# Side-chain changes in a minibinder against YhcN/YlaJ

The target was the sporulation lipoprotein YhcN/YlaJ from Bacillaceae.

Target sequence: MFKKTLAIILITLLTACTAYEDEQGKAFMLQSSAGKEQAESDRVKEELLKMDEVVSVRGIQHEEDMIMALHIKQKDRFHLKKVRKKAFDSVKALYPNATIHISTDKKIYKELAKAEEAIKTDHLAKSEVKKQLKRIEEHLKE

Starting binder sequence: NELEEALERLLEQTQNPSLRIIIIILLRRMRRRRRQQQGGGDDDYDSADNADAADDEEFEAFVRRLIAAAARQ

All structures and binding outcomes described here were computed, not measured.

## Trial 1: Ala48→Glu

Ala48, a binder loop residue with no lasting contact to the target, was changed to glutamate. The result was a large predicted gain over the starting design, and the variant became the running best. Glu48 lay against target Lys106 and formed a salt bridge with it, while binder Asn50 and Asp55 reached target Leu80 and Arg84, respectively. The longer, acidic side chain may have helped settle this loop against the target.

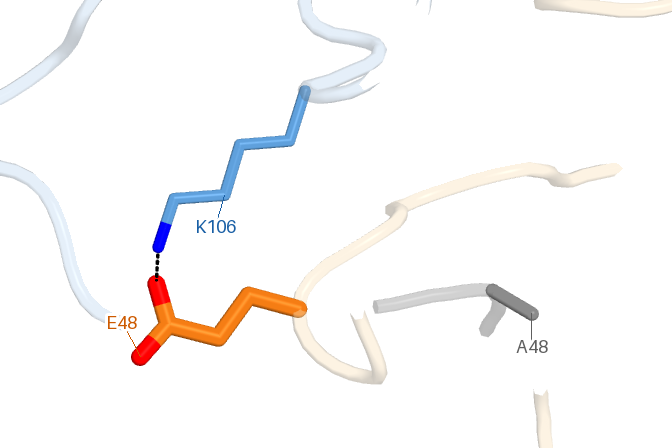
Ala48→Glu beside target Lys106, with the old binder overlaid on the new pose, the old side chain gray, the new one orange and the target residue blue. In every panel, a dashed line is a polar contact in that particular model; the description keeps to bonds found in a majority of the models.

## Trial 2: Arg28→Gly, Glu48→Ala, Leu66→Phe

Binder Arg28, in helix 2, had grazed target Glu111, Glu48 had paired with target Lys106, and Leu66, in helix 3, had rested on target Asp65. Computed binding went down sharply. The binder moved, Gly28 and Ala48 found no stable partners, and Phe66 only brushed Asp65. The salt bridge from binder Asp52 to target Arg84 also disappeared. Reversing the earlier gain probably contributed, and glycine can destabilize a helix, but the effects were not separated.

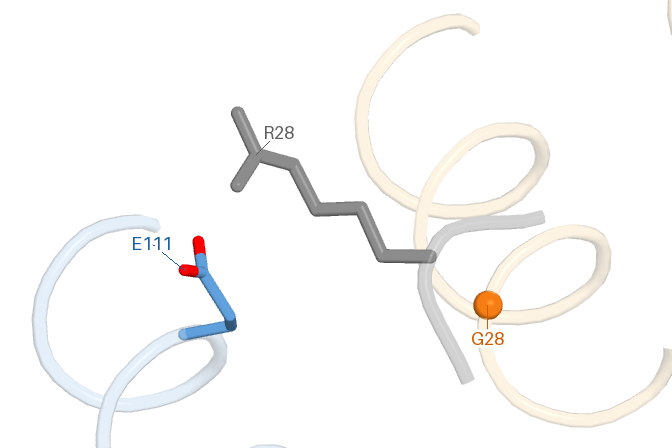
Arg28→Gly, shown with target Glu111.

## Trial 3: Asp49→Glu

In the binder loop, Asp49 had hydrogen-bonded to the backbone of target Lys106 while sitting near the like charge of target Asp105. Lengthening it produced a large predicted loss. Glu49 lay against target Lys107 instead, and binder Ile24 and Arg31 picked up contacts with target Ile136 and Leu140. Since the charge was unchanged, the backbone hydrogen bond may have depended on aspartate's shorter reach.

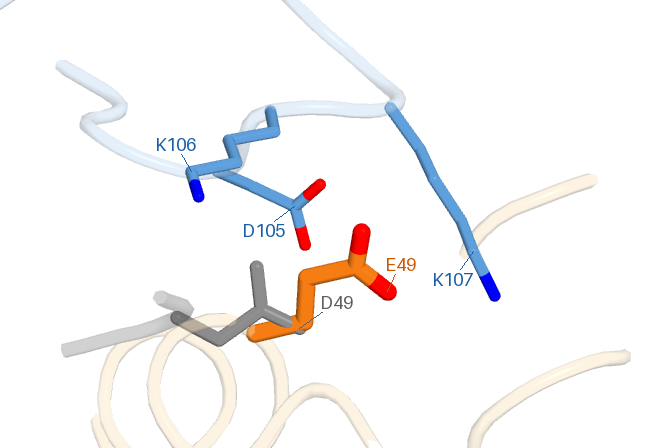
Asp49→Glu among target Asp105, Lys106 and Lys107.

## Trial 4: Arg32→Glu, Ala54→Tyr, Phe62→Glu

Binder Arg32, in helix 2, had formed salt bridges with target Asp105 and Glu111 while lying against Lys107. In helix 3, Ala54 had touched target Lys81, and Phe62 had covered target strand residues Met66, Thr99, Ile100 and His101. Together the changes gave a predicted loss.

In the displaced binder, Glu32 had no regular partner and Tyr54 skimmed target Lys81 and Lys85. Glu62 met target Phe88 and Thr99, paired with Lys92 and hydrogen-bonded to the Ile100 backbone. These interactions apparently did not make up for the missing ring and the charge reversal near acidic target residues.

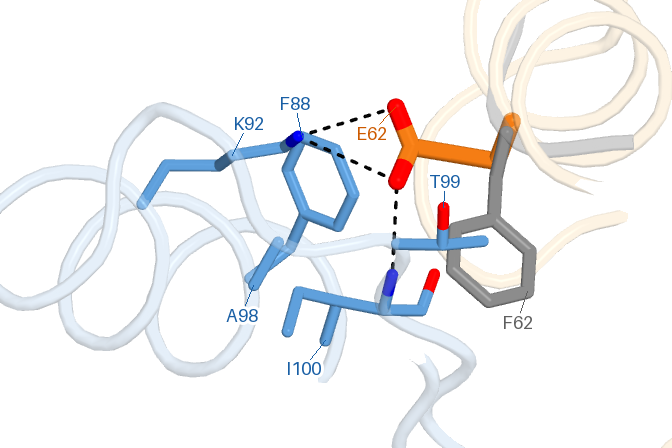
Phe62→Glu with target Phe88, Lys92, Ala98, Thr99 and Ile100, the old binder overlaid on the new pose.

## Trial 5: Leu66→Phe

Binder Leu66, which had rested on target Asp65, was now changed alone. Computed binding fell steeply. Phe66 still touched Asp65 and binder Gln73 gained a hydrogen bond to target Glu63, but binder Asn16 lost its bond to target His62. The bulkier ring may have disturbed the fit, although its own contacts did not explain the loss.

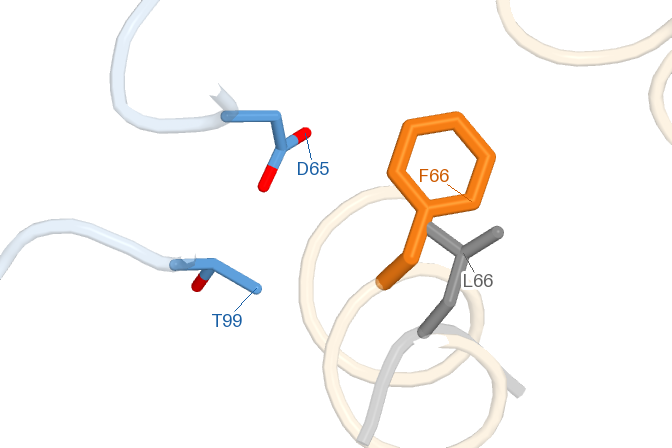
Leu66→Phe next to target Asp65 and Thr99.

## Trial 6: Ser18→Arg, Ile25→Ser, Glu48→Ala

In binder helix 2, Ser18 had lightly contacted target Gln38, Ile60, Gln61, His62 and Ile119, and Ile25 had nestled against Ile108, Glu111 and Leu112 on a target helix. Binder Glu48 had paired with target Lys106. A large predicted loss followed, and the binder could not be placed reliably. Crowding at position 18, lost hydrophobic packing at 25 and the missing charge at 48 were all possible causes.

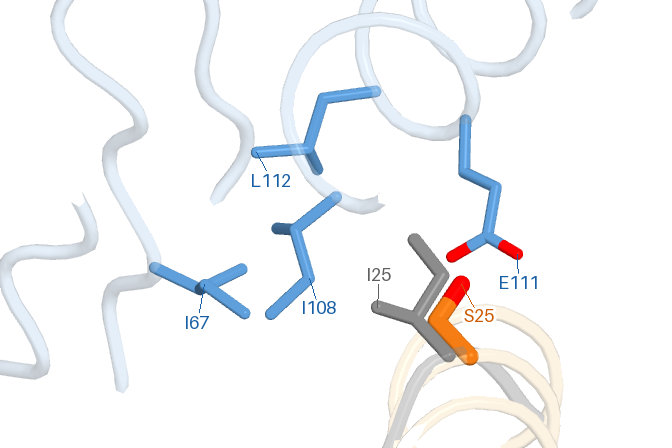
Ile25→Ser overlaid on the earlier design's pose, with target Ile67, Ile108, Glu111 and Leu112.

## Trial 7: Arg65→Asn

Arg65, in binder helix 3, had leaned on target Thr99. With asparagine there, computed binding went far down. Asn65 kept that contact, but the salt bridges from binder Arg32 to target Asp105 and from binder Glu48 to target Lys106 were lost. The effect may have been indirect, as the local contacts offered no explanation.

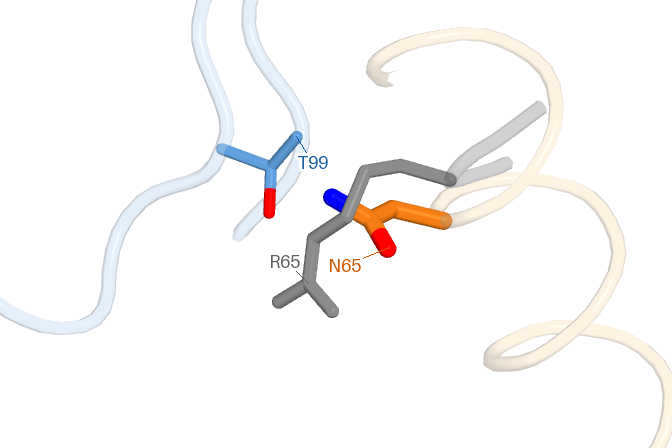
Arg65→Asn beside target Thr99.

## Trial 8: Leu19→Ser

Leu19, in binder helix 2, had lain against His62 on a target strand. The change to serine brought a large predicted loss. Ser19 still touched His62 and added a hydrogen bond to it, while binder Asn50 left target Leu80. A small polar group was probably a poor substitute for leucine's broader nonpolar surface against the histidine ring.

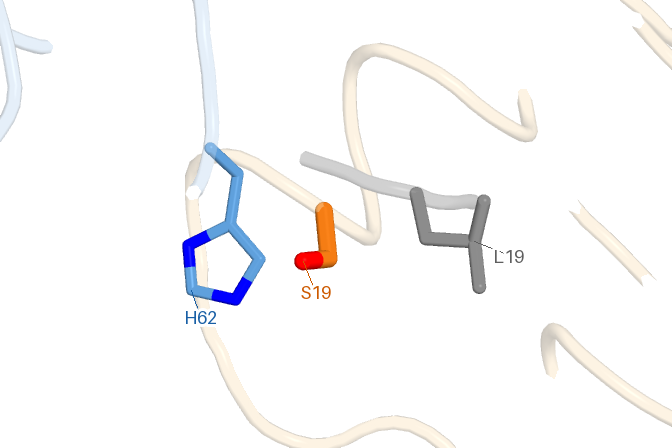
Leu19→Ser beside target His62.

## Trial 9: Leu19→Gln, Asp52→Gln, Asp55→Ser

Binder Leu19 had contacted target His62, while Asp52 in the loop and Asp55 in helix 3 had both formed salt bridges with target Arg84. Computed binding dropped greatly, and no dependable bound arrangement emerged. Either the added polarity at position 19 or the removal of negative charge around Arg84 could have been responsible.

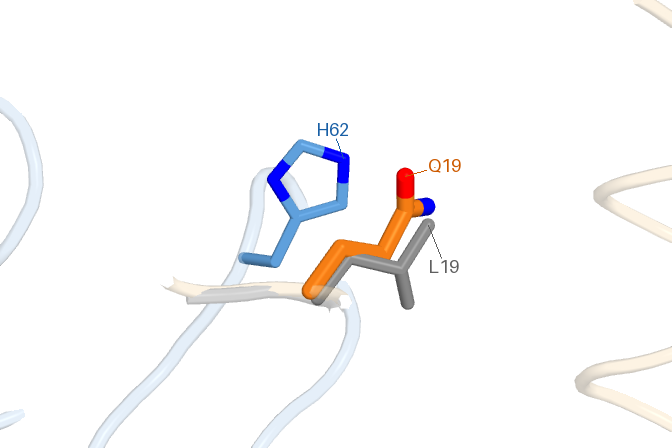
Leu19→Gln overlaid on the earlier design's pose, with target His62.

## Trial 10: Arg29→Trp, Asp44→Gly, Asp49→Gln

Arg29, in binder helix 2, had rested on target Ile108. In the binder loop, Asp44 had lacked a regular partner and Asp49 had bonded to the target Lys106 backbone, close to Asp105. The predicted loss was large. The binder's position was too uncertain to assign new contacts, so a poorly fitting tryptophan could not be distinguished from a disturbed loop.

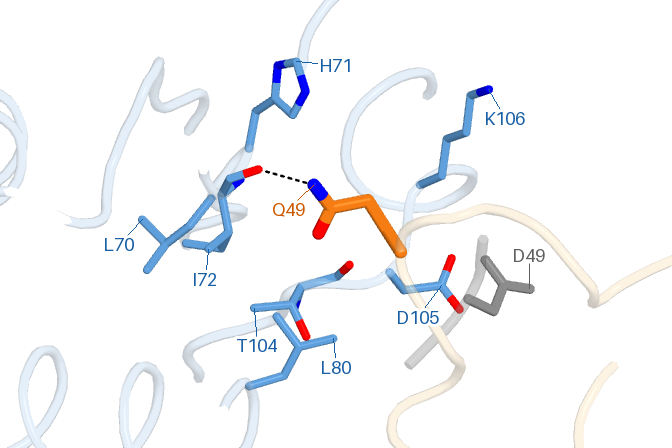
Asp49→Gln with target Leu70, His71, Ile72, Leu80, Thr104, Asp105 and Lys106.

## Trial 11: Asp46→Pro, Asp52→Glu, Phe59→Leu

Binder loop residues Asp46 and Asp52 had engaged target Lys107 and Arg84, respectively, and Phe59 in helix 3 had lain against target His101. This combination sent computed binding sharply down. Pro46 and Glu52 held neither partner, although Leu59 still reached His101. Binder Glu48 and Asn50 also lost their contacts, suggesting that much of the loop had disengaged.

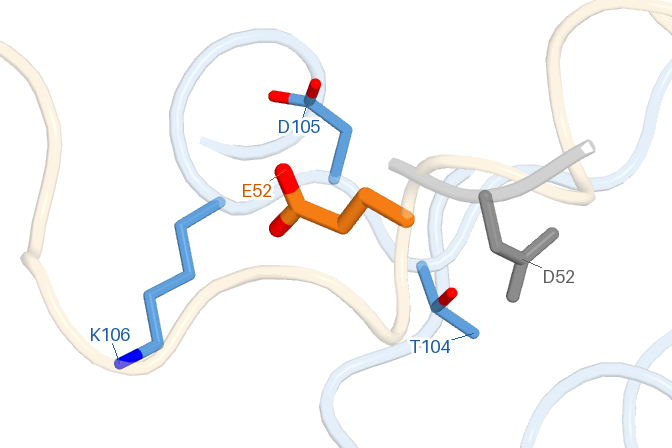
Asp52→Glu with target Thr104, Asp105 and Lys106, the old binder overlaid on the new pose.

## Trial 12: Pro17→Leu, Asp56→Asn, Ala69→Arg

Binder Pro17, in helix 2, and Asp56 and Ala69, in helix 3, had made no persistent target contacts in the running best. The changes yielded a predicted gain, and all were carried forward with Glu48 as the new running best.

Leu17 lay against Ile119 and Asp122 on a target helix. Arg69 formed salt bridges with target Glu64 and Asp65 and a hydrogen bond to Thr99, while Asn56 remained unengaged. Added nonpolar packing and charge pairing plausibly outweighed contacts lost by binder Arg32, Glu48 and Asn50, though no change was tested alone.

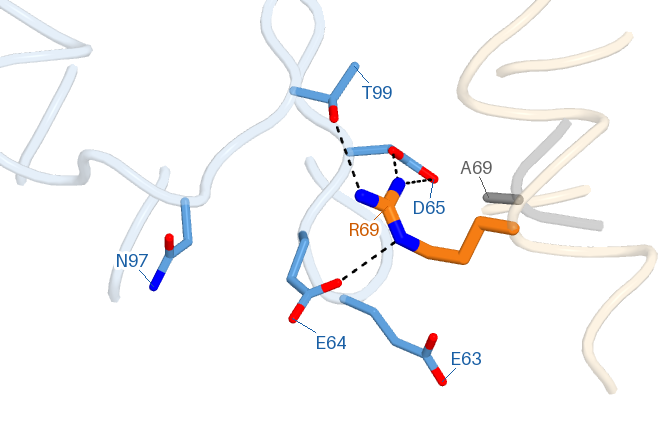
Ala69→Arg among target Glu63, Glu64, Asp65, Asn97 and Thr99.

## Trial 13: Ile25→Asn

Binder Ile25 had fitted against target Ile108, Glu111 and Leu112. Relative to the new running best, asparagine caused a large predicted loss. Asn25 only skimmed target Ile108, Glu111 and Ala115, and the binder moved. This isolated change suggested that the largely hydrophobic patch was ill suited to an amide, which needs hydrogen-bond partners when buried.

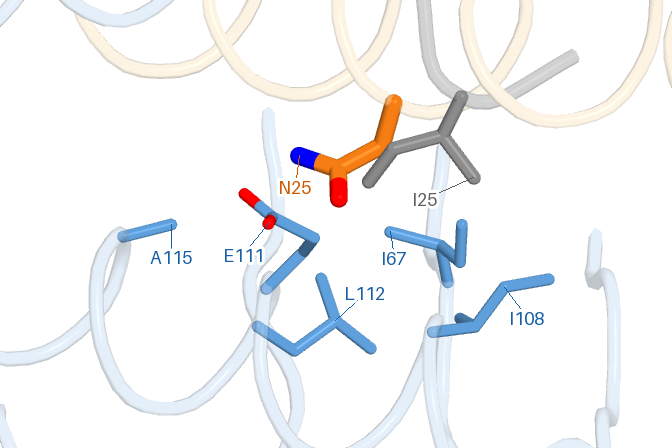
Ile25→Asn with target Ile67, Ile108, Glu111, Leu112 and Ala115.

## Trial 14: Asp49→Arg, Phe59→Ser, Phe62→Ser

Binder Asp49 had sat against the like-charged target Asp105. Binder Phe59 had touched target His101, and Phe62 had spanned target Met66, Thr99, Ile100 and His101. Computed binding went down by a wide margin. The binder adopted a different placement, with none of the new residues consistently engaged. Removing both rings probably cost helix 3 its hold on the target strands, and Arg49 formed no compensating pair with Asp105.

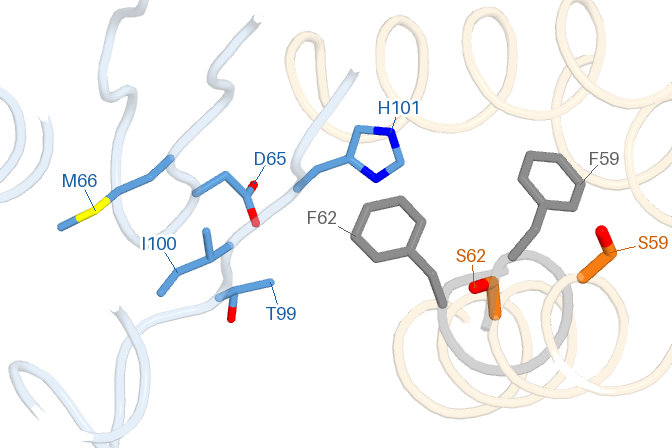
Phe62→Ser and Phe59→Ser with target Asp65, Met66, Thr99, Ile100 and His101.

## Trial 15: Ile25→Val, Arg32→Ala, Phe62→Trp

Binder Ile25 had contacted target Ile108, Glu111 and Leu112, Arg32 had touched target Lys107 and paired with Glu111, and Phe62 had covered target Met66 and Thr99 through His101. The outcome was a large predicted loss.

Val25 kept only Ile108, Ala32 lost its partners, and Trp62 no longer reached Met66. The binder settled differently, with its Asp52, Ala54 and Asp55 giving up contacts to target Arg84 or Lys81. Shape may have mattered as well as hydrophobicity, but the missing arginine complicated that reading.

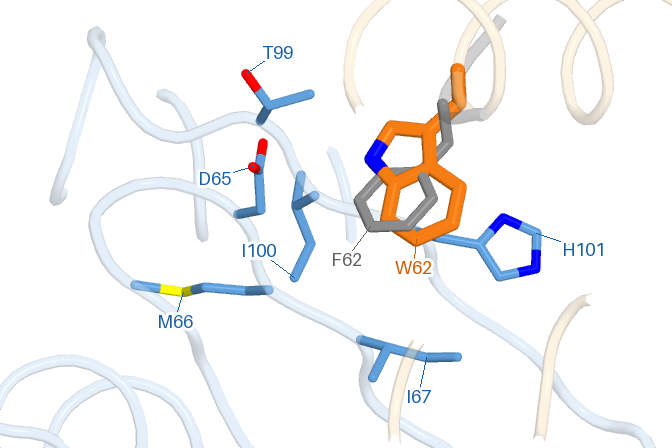
Phe62→Trp with target Asp65, Met66, Ile67, Thr99, Ile100 and His101.

## Trial 16: Leu17→Val, Leu19→Tyr, Arg32→Ala

Binder Leu17 had rested on target Ile119 and Asp122, Leu19 on target His62, and Arg32 on target Lys107, with a salt bridge to Glu111. Computed binding went down. Val17 only brushed Asp122, Tyr19 stayed on His62, and Ala32 was unengaged. Binder Arg29 gained a salt bridge to target Asp105, while binder Asp55 lost its bridge to target Arg84. The shorter side chains at 17 and 32 were plausible causes, though neither was isolated.

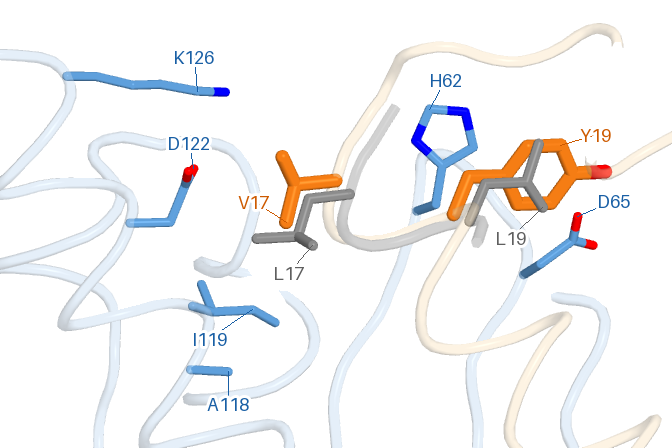
Leu17→Val and Leu19→Tyr with target His62, Asp65, Ala118, Ile119, Asp122 and Lys126.

## Trial 17: Glu48→Leu

In the running best, binder Glu48 had made only glancing contact with target Arg77, Leu80 and Lys106. Leucine left computed binding essentially unchanged and was not carried forward. Leu48 had no lasting target contact. The salt bridge from trial 1 had already faded in this design, which may explain why the charge was now dispensable.

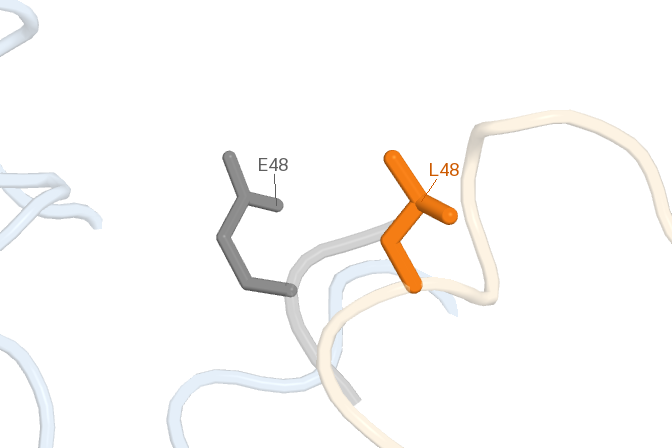
Glu48→Leu, the old binder overlaid on the new pose, with no target residue near enough to be drawn.

## Trial 18: Asp55→Trp

Binder Asp55 had lain against target Arg84 and formed a salt bridge with it. Tryptophan gave a predicted loss. Trp55 touched target Arg84, His101 and Ser103 and hydrogen-bonded to the Ile102 backbone. Binder Asp49 now paired with Arg84, but binder Glu58 no longer did, and binder Ile25 and Ala54 left target Ile108 and Lys81. The ring's new contacts seemed to come at the expense of more useful ones.

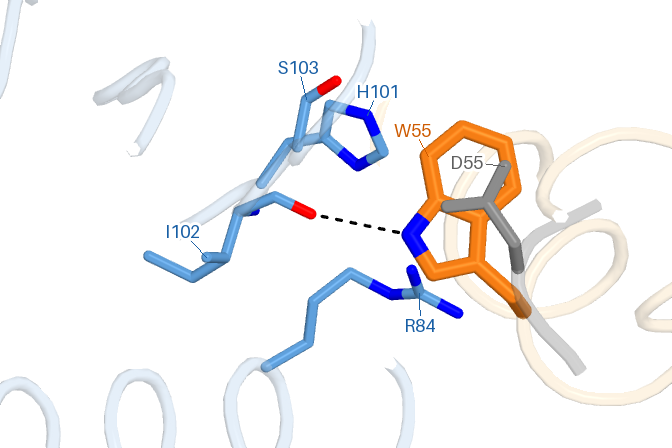
Asp55→Trp among target Arg84, His101, Ile102 and Ser103.

## Trial 19: Ile25→Leu, Arg32→Val, Phe59→Asn

Binder Ile25 had occupied the patch at target Ile108, Glu111 and Leu112, Arg32 had engaged target Lys107 and Glu111, and Phe59 had met target His101. A large predicted loss resulted, with no trustworthy placement of the binder. Losing a salt bridge on one helix and an aromatic contact on the other may have been enough, so the effect of leucine at 25 remained unknown.

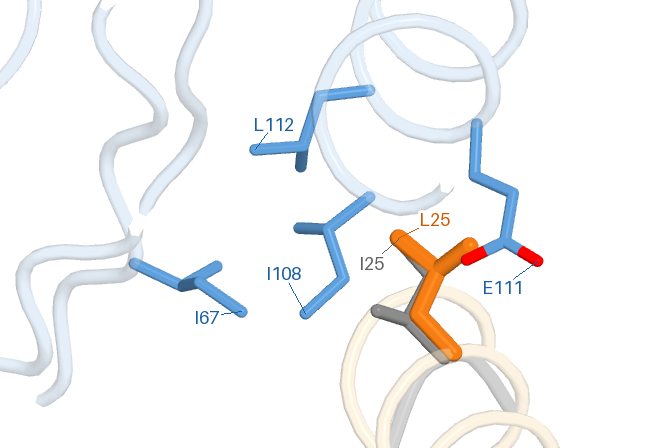
Ile25→Leu overlaid on the earlier design's pose, with target Ile67, Ile108, Glu111 and Leu112.

## The final design and what the predictions favored

The best design overall came from trial 12 and carried Pro17→Leu, Ala48→Glu, Asp56→Asn and Ala69→Arg. It showed a large predicted gain over the start, and its interface was modelled with confidence.

Final binder sequence: NELEEALERLLEQTQNLSLRIIIIILLRRMRRRRRQQQGGGDDDYDSEDNADAADNEEFEAFVRRLIARAARQ

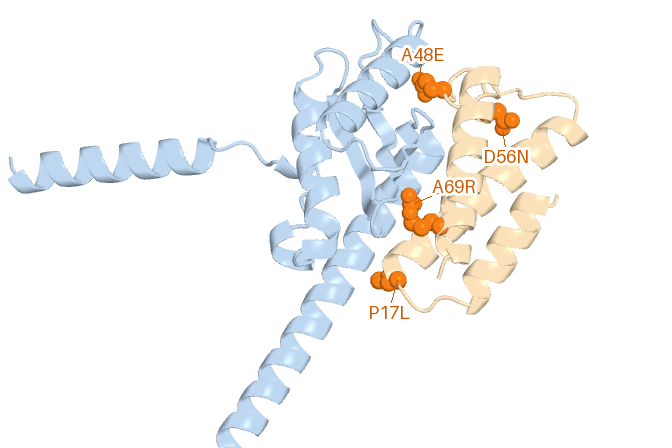
The final complex, with the target pale blue, the binder pale orange and the side chains that differ from the start as orange spheres.

On binder helix 2, the predictions favored sizeable nonpolar side chains: Ile25 against target Ile108 and Leu112, and Leu19 against target His62, both supported by single changes. Binder Leu17 extended this surface to target Ile119, while binder Ile21 and Ile22, never varied, covered target Ile60. On helix 3, the favored design kept Phe59 and Phe62 over the strands around target His101, although these rings were changed only in combinations. Single changes supported keeping binder Arg65 by target Thr99 and binder Leu66 by target Asp65.

Around this packing, the predictions favored complementary charges. Binder Arg28 and Arg32 faced target Glu111, binder Arg69 faced target Glu64 and Asp65, and binder Asp52, Asp55 and Glu58 gathered around target Arg84. At binder position 48, glutamate was preferred to alanine, although leucine did about as well in the later design.

The changes to avoid, according to the predictions, were polar replacements at binder positions 19 and 25, bulky aromatics at 55 and 66, a shorter neutral residue at 65, and even the modest lengthening of Asp49. Combinations that removed Arg32, Phe59 or Phe62 also lowered computed binding. Both predicted gains came from changing residues that had no stable target contact, whereas every trial that replaced a well-engaged residue gave a predicted loss.